The target is a YlxR family protein from Cyanophyceae.

Target sequence: MKPQHRRCLSCRKVAPKNEFWRIVRVYPSRQIQLDQGMGRSAYLCPQASCLQAARQKNRLGRALKAPVPDAVYEQLLARLVHSV

Starting antibody Fv, numbered sequentially along each chain: VH: QVQLQQSDAELVKPGASVKISCKASGYDIIYQSIHWAKQKPEQGLEWIGYIETYYGKIKYNEKFKGKATLTADKSSSTAYMQLNSLTSEDSAVYFCKRFFTDHWGQGTTLTVSS VL: DIQMTQSPASLSVSVGETVTITCRASENIYNVLAWYQQKQGKSPQLLVYAANFLNDGVPSRFSGSGSGTQYSLKINSLQSEDFGSYYCQHEGPLSHTFGGGTRLEIK

A model of the two together, with the target as the first chain:
Amino acid sequence: MKPQHRRCLSCRKVAPKNEFWRIVRVYPSRQIQLDQGMGRSAYLCPQASCLQAARQKNRLGRALKAPVPDAVYEQLLARLVHSV
Amino acid sequence: QVQLQQSDAELVKPGASVKISCKASGYDIIYQSIHWAKQKPEQGLEWIGYIETYYGKIKYNEKFKGKATLTADKSSSTAYMQLNSLTSEDSAVYFCKRFFTDHWGQGTTLTVSS
Amino acid sequence: DIQMTQSPASLSVSVGETVTITCRASENIYNVLAWYQQKQGKSPQLLVYAANFLNDGVPSRFSGSGSGTQYSLKINSLQSEDFGSYYCQHEGPLSHTFGGGTRLEIK
């Protein structure tokens, strides 16, 4: 995989990392947050299908090796409806 | 495995209040966004609101502001919906549901009768 | 709020027929739409999420389609266990709206 490229957790698309949402399990608190922070990370296309598939199959929890609160999915949905 | 268990059916008088519970098992409620819906007999579903305790957000359908109050107790992994100033229009089955999933409570029937 | 208009309100069909139920949103909902089946006296059961993804365990005779404001649930080769009520739902961050429902009766 090229440097600064990442893969969507749901559809497997490879692209520059700035094309994705970043979800972070922050070190050392292990809290889940969006965009910022040091720690284990996962990436999703900014699309409803990728987000909802990740929710239904618990892809974020598996990738981050931590429980991911439902509110993270809700925040990402808000970005879809209002941002673009 | 995630389960949502709701409290038993209630028969109450007009003007009273009721508190319906929704106990989460198999997954800690702190990670769940719990939504509530109303279904009158032979009618459709109507969204009431949600509560999540990880970031501390609560939101209501405007129609239910003042009627419904949502709370949660993290230590018992239980969400609650209180309905105030009950009238016969509040008679319905009430469901709790986890956001964005197929996990629903079994429903709680509320009957408001004189 | 986003309004969901579901049709038909009821439908009487025979086993083996193909059924289509539609939902129209008052504005674009970006495929954030679920379809539920509800049996009498039970809670709803998820059939389709994200407009066209089949939930695990749902028979392949069910399919969802649509985009923008127009969405459909299709049941091919209807079986006797498919009778009940069907609901669409938009479960977005600002609006959580159910369609009015469709009662599917087996002739």

All the structures and binding effects that follow come from computation, not from measurement.

With heavy-chain R98V + light-chain Y49E introduced, the predicted affinity for the target falls. R98, in CDR-H3, rests against the target's D70 and forms a salt bridge with it, although it also lies near the like-charged R55. Valine hardly reaches D70. The framework residue Y49 lies against target Q52 and Q56, whereas glutamate gives up Q56, hydrogen-bonds to Q52 and pairs with R55. Perhaps the new salt bridge cannot repay the old one, but either substitution could be responsible. The starting design remains the current lead.

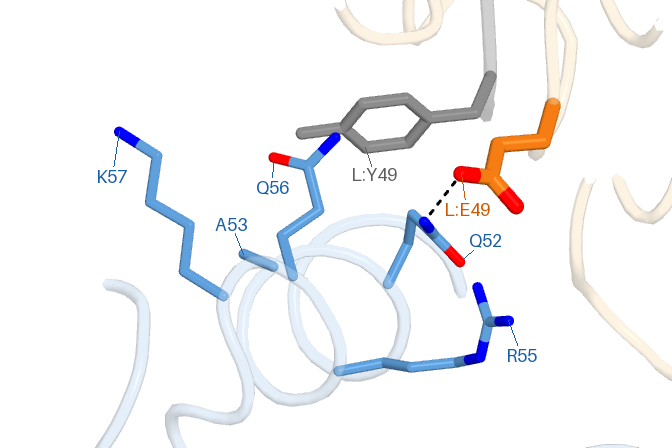
Light-chain Y49E near target Q52, R55 and Q56, with the old side chain in gray, the new one in orange and target residues in blue. The close-ups each come from a single predicted structure, whose polar contacts are dashed; the text follows the consensus of the predictions, so the two can differ.

Relative to the current lead, heavy-chain Y55N + light-chain Y30R is predicted to bind about the same. Y55, in CDR-H2, touches target A71 and hydrogen-bonds to the backbone of I32, while the shorter asparagine finds no lasting partner. In CDR-L1, arginine exchanges tyrosine's contact with target V81 for packing against L80 and a hydrogen bond to the S83 backbone. Neither substitution is kept.

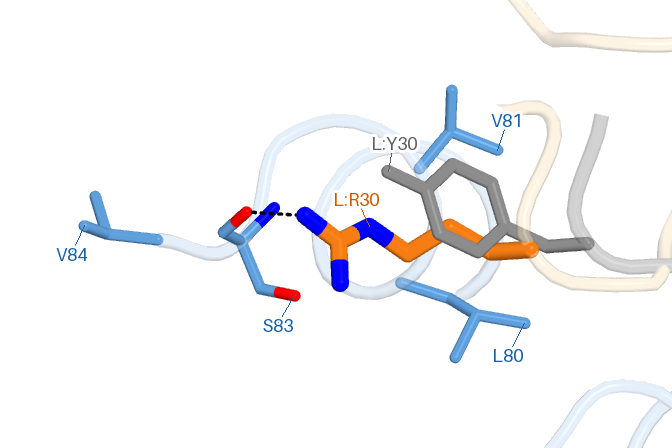
Light-chain Y30R beside target L80, V81, S83 and V84.

For heavy-chain E52I + light-chain P93Y, the computed result is a loss of binding. E52, in CDR-H2, sits against target A71, but isoleucine only grazes D70 and E74. P93, in CDR-L3, fits against L77, A78 and V81 on a target helix. Tyrosine keeps L77 and A78, loses V81, and reaches E74 and H82. Heavy-chain Y54 also loses its hold on target P69 and I32, so the bulky ring may be shifting the fit, though we cannot separate the two substitutions. We leave both behind.

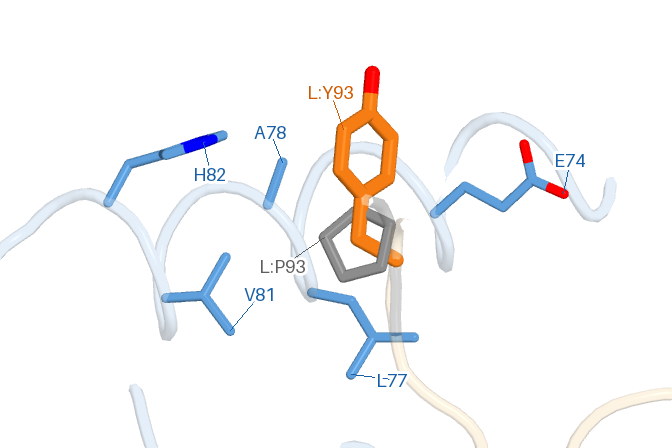
Light-chain P93Y with target E74, L77, A78, V81 and H82.

Introducing heavy-chain Y55N alone leaves the predicted affinity about where it is. Again the contacts with target I32 and A71 disappear, while heavy-chain S33 replaces heavy-chain Y50 as a hydrogen-bond partner for target E74. We can infer that the tyrosine at 55 is dispensable, and that light-chain Y30R had no large loss to offset in the earlier pair. The current lead is unchanged.

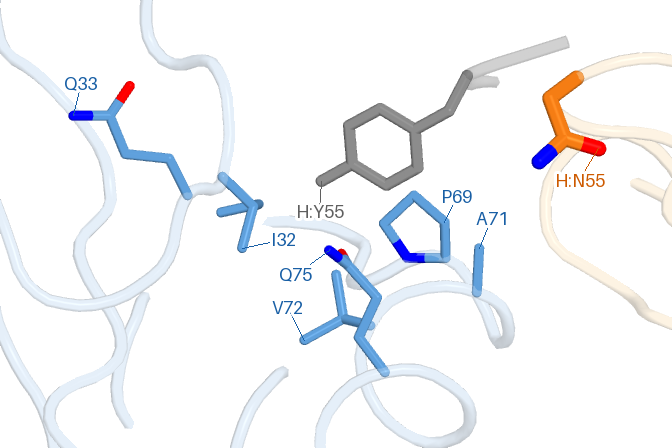
Heavy-chain Y55N near target I32, P69, A71 and Q75.

Relative to the current lead, heavy-chain Y31K + F100E seems, in the model, to disfavor complex formation. Lysine at 31, in CDR-H1, does what tyrosine does, lying along target P67 and P69 and making a backbone-to-backbone hydrogen bond with D70. The visible change is in CDR-H3, where F100 spans target Q52, R55 and L77, but glutamate engages only Q52, with packing and a hydrogen bond. A carboxylate may suit this partly nonpolar surface poorly, although the lysine could also contribute. The mutant is dropped.

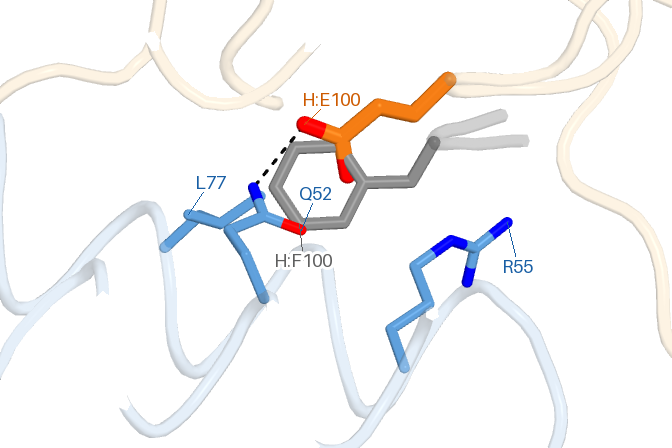
Heavy-chain F100E facing target Q52, R55 and L77.

With heavy-chain Y31L + F100M, the modelled affinity holds steady. Leucine also preserves the contacts with the target prolines and the D70 backbone. Methionine retains phenylalanine's contacts with Q52, R55 and L77, and its backbone adds a hydrogen bond to Q56. Neither position appears to need a ring, and nonpolar character may be what matters at 100. The current lead stays.

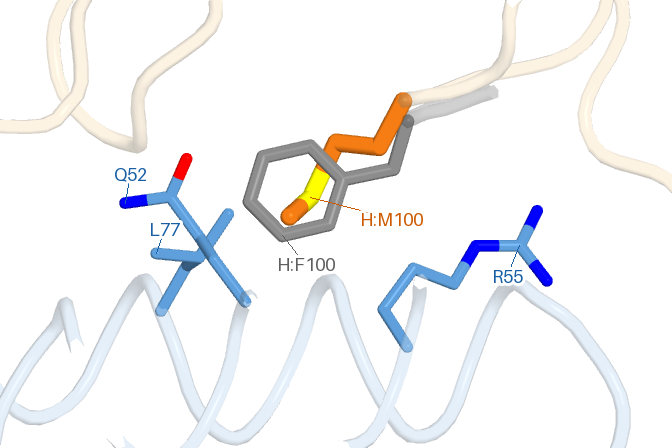
Heavy-chain F100M alongside target Q52, R55 and L77.

Heavy-chain F100L + light-chain F53E is predicted to bind better than the current lead. Leucine sits against target Q52 and R55 and makes the backbone hydrogen bond to Q56, but lets go of L77. In CDR-L2, F53 touches target S49, whereas glutamate has no consistent contact. These changes do not readily explain the gain, since methionine makes the same hydrogen bond without an improvement. Neither substitution can take the credit alone, and both go forward as the new lead.

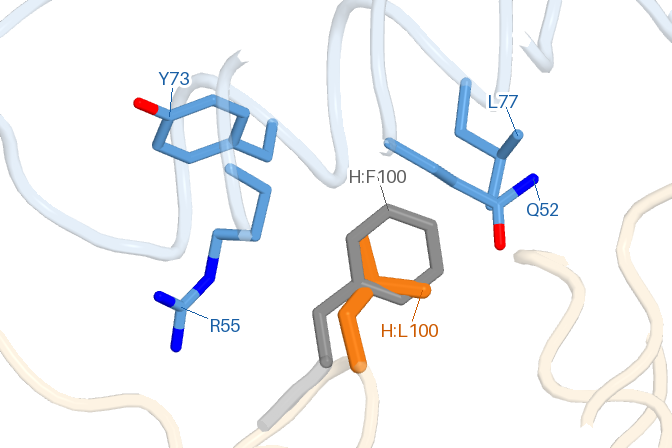
Heavy-chain F100L among target Q52, R55, Y73 and L77.

For heavy-chain Y50R + D102L, predicted binding is on a par with the current lead. In CDR-H2, arginine turns tyrosine's hydrogen bond with target E74 into a salt bridge. At 102, in CDR-H3, aspartate and leucine alike merely brush target Q56. A salt bridge need not beat a hydrogen bond, plausibly because charged groups pay more to shed their water. We keep neither.

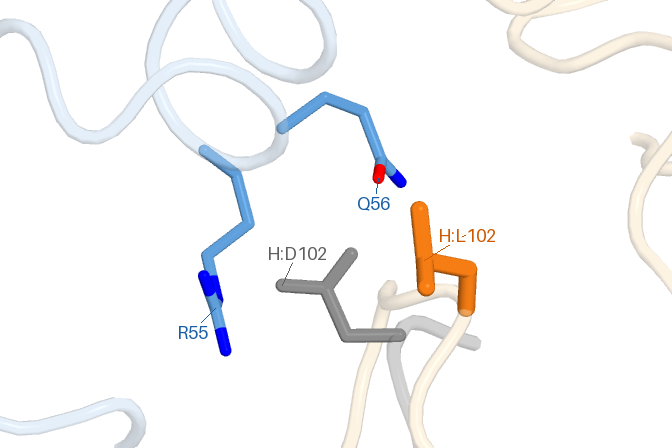
Heavy-chain D102L near target R55 and Q56.

Introducing heavy-chain Y27W is expected to preserve affinity. In the current lead, this CDR-H1 tyrosine hydrogen-bonds to the backbone of target V68, while tryptophan makes no stable contact. That bond to the target loop therefore seems to contribute little. Y27 stays.

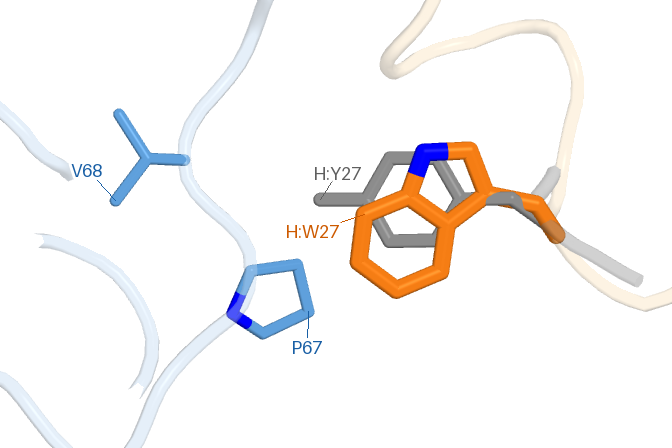
Heavy-chain Y27W beside target P67 and V68.

Relative to the current lead, heavy-chain E52V appears to leave the modelled complex about as favorable. Glutamate rests on target A71, and valine only skims A71 and E74. Neither the charge nor that packing seems essential. This also hints that P93Y was the costly half of the earlier pair, although valine is not isoleucine. The substitution is not retained.

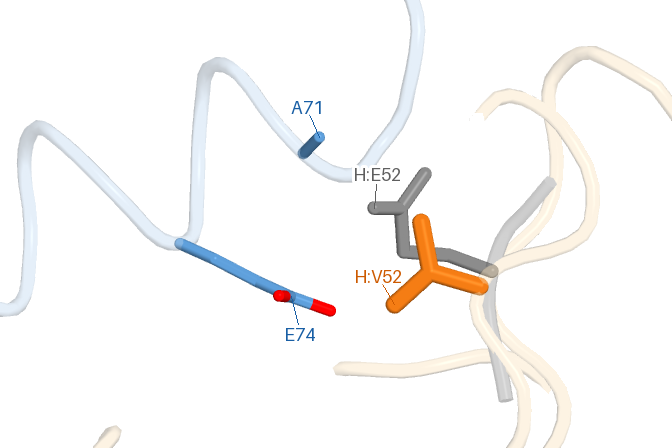
Heavy-chain E52V near target A71 and E74.

With heavy-chain S33T + Y55F, the computed affinity is essentially unchanged. Residue 33, in CDR-H1, hydrogen-bonds to target D70 through its backbone, which threonine does as serine does. Phenylalanine still touches target A71 but lacks the hydroxyl that bonds to I32. As with asparagine, that bond looks optional. The current lead stands.

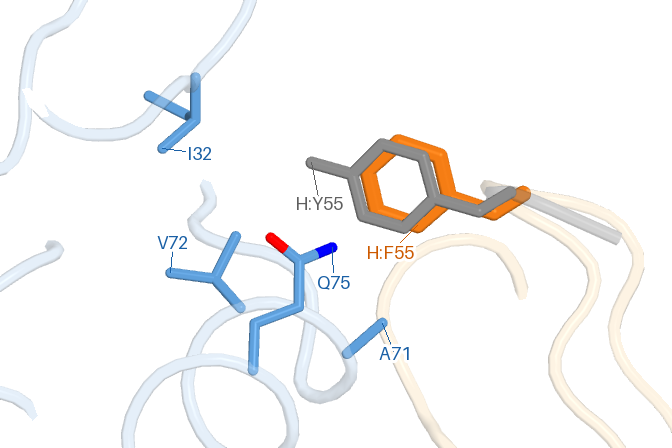
Heavy-chain Y55F with target I32, A71, V72 and Q75.

Heavy-chain S33D + Y55N is expected to bind much as the current lead does. N55 once more loses touch with the target. Aspartate keeps the backbone hydrogen bond and packs against target D70, but brings its negative charge close to D70 and E74. We might expect repulsion, yet no net penalty appears, and the contacts do not show why. Neither substitution goes forward.

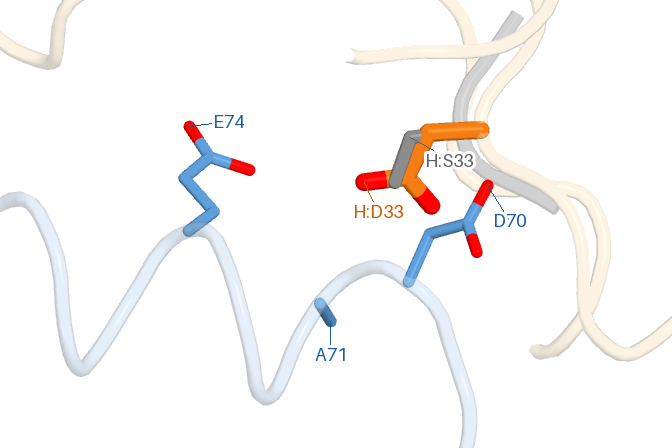
Heavy-chain S33D next to target D70, A71 and E74.

For heavy-chain F99Q + light-chain G92A, the prediction is comparable binding. F99, in CDR-H3, lies against target Y73, E74 and L77, and its backbone hydrogen-bonds to R55. Glutamine keeps only the E74 contact. In CDR-L3, alanine just reaches target V81 and H82, where glycine has no regular contact. Light-chain V32 and P93 gain packing on target V81 and E74, respectively, which may compensate, or the ring may matter less than its contacts suggest. The current lead is retained.

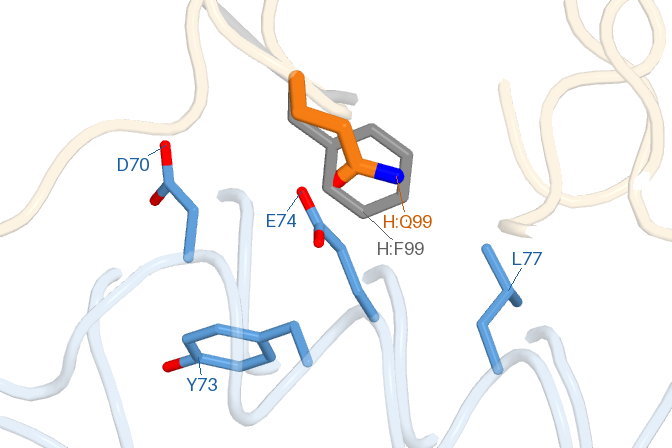
Heavy-chain F99Q facing target D70, Y73, E74 and L77.

Introducing heavy-chain Y54V + light-chain A50Y lowers the predicted affinity. In CDR-H2, valine still touches target P69, with a smaller side chain. In CDR-L2, tyrosine keeps alanine's packing and backbone hydrogen bond with target Q52 and extends to A48 and S49, but neighboring light-chain Y49 loses Q52. Crowding here or thinner coverage of P69 could explain the loss. Both substitutions are discarded.

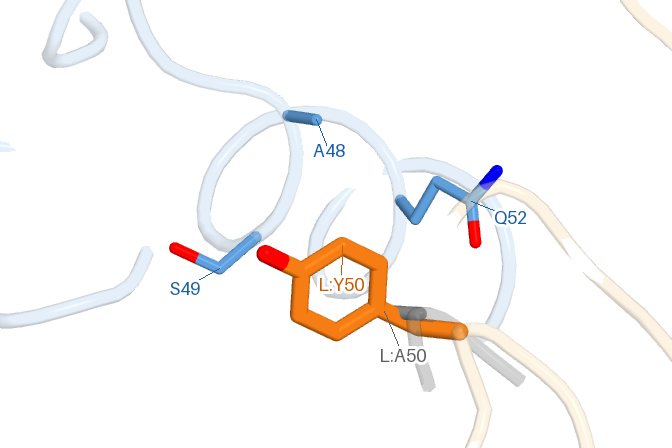
Light-chain A50Y against target A48, S49 and Q52.

Relative to the current lead, heavy-chain Q32S + light-chain Y30K is predicted to favor complex formation. In CDR-H1, glutamine and serine both make only glancing contact with target D70. Lysine trades tyrosine's packing on target V81 and V84 for contact with L80 and a hydrogen bond to the S83 backbone. A positive side chain can suit the exposed carbonyls at a helix's C-terminal end. However, arginine makes the same contacts without a gain, so those alone do not explain the result, and the serine may matter. The pair becomes the current lead.

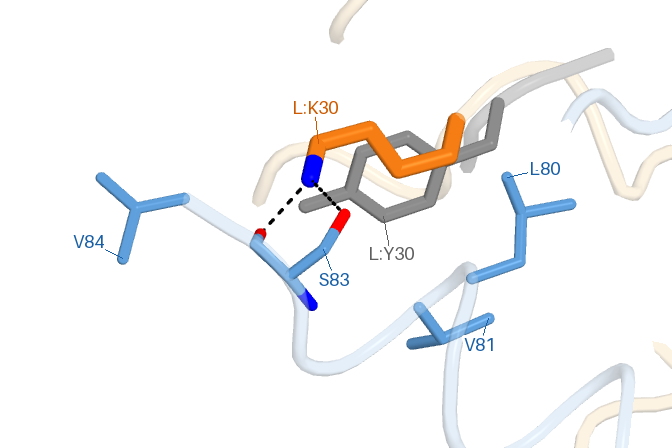
Light-chain Y30K near target L80, V81, S83 and V84.

With light-chain L94D introduced, the predicted affinity rises. Leucine, in CDR-L3, simply leans on target H82, whereas aspartate forms a hydrogen bond with it. A carboxylate is a natural partner for histidine, and this polar match probably accounts for the gain. Because the substitution comes alone, we can credit it directly, and it is kept.

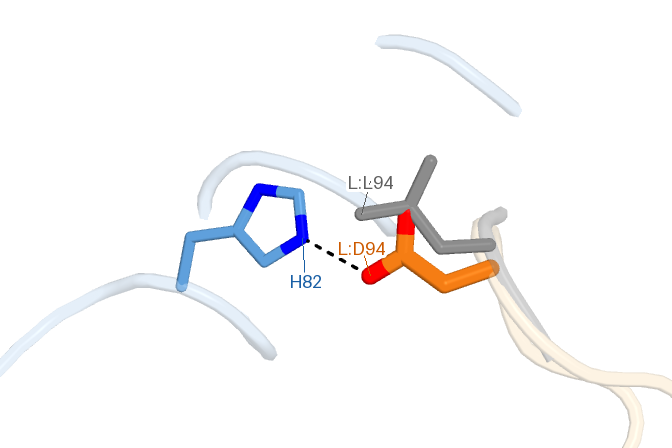
Light-chain L94D beside target H82.

That mutant is the best design overall, carrying heavy-chain Q32S + F100L and light-chain Y30K + F53E + L94D. It is predicted to bind far better than the starting design, with a confidently modelled interface.

Final sequence: VH: QVQLQQSDAELVKPGASVKISCKASGYDIIYSSIHWAKQKPEQGLEWIGYIETYYGKIKYNEKFKGKATLTADKSSSTAYMQLNSLTSEDSAVYFCKRFLTDHWGQGTTLTVSS VL: DIQMTQSPASLSVSVGETVTITCRASENIKNVLAWYQQKQGKSPQLLVYAANELNDGVPSRFSGSGSGTQYSLKINSLQSEDFGSYYCQHEGPDSHTFGGGTRLEIK

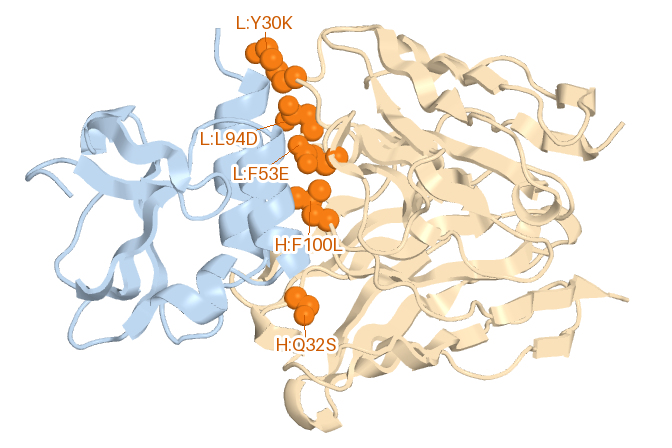
The whole final complex, with the target in pale blue, the binder in pale orange and side chains that differ from the start as orange spheres.

So what does this target want? The predictions favor a binder that covers its helical surfaces around Q52 to K57 and D70 to H82. Target D70 is held by the backbones of heavy-chain 31 and 33, which tolerate varied side chains, and by the positive charge of heavy-chain R98. Target E74 takes a hydrogen-bond donor at heavy-chain 50, and K57 pairs with light-chain D56. Heavy-chain 100 suits a nonpolar residue such as leucine, which in the final model reaches target Q52, R55 and L77.

Along the target's last helix, compact light-chain V32 and P93 cover L77 and V81, and light-chain K30 reaches L80, V81 and the S83 backbone. The clearest single preference is for aspartate over leucine at light-chain 94, facing H82. Heavy-chain 27, 52 and 55 appear permissive.

The predictions argue against large rings at light-chain 50 and 93, glutamate at heavy-chain 100, and removing the arginine at heavy-chain 98. Each warning comes from a paired mutant, so the partners, heavy-chain Y54V, E52I and Y31K and light-chain Y49E, deserve caution too.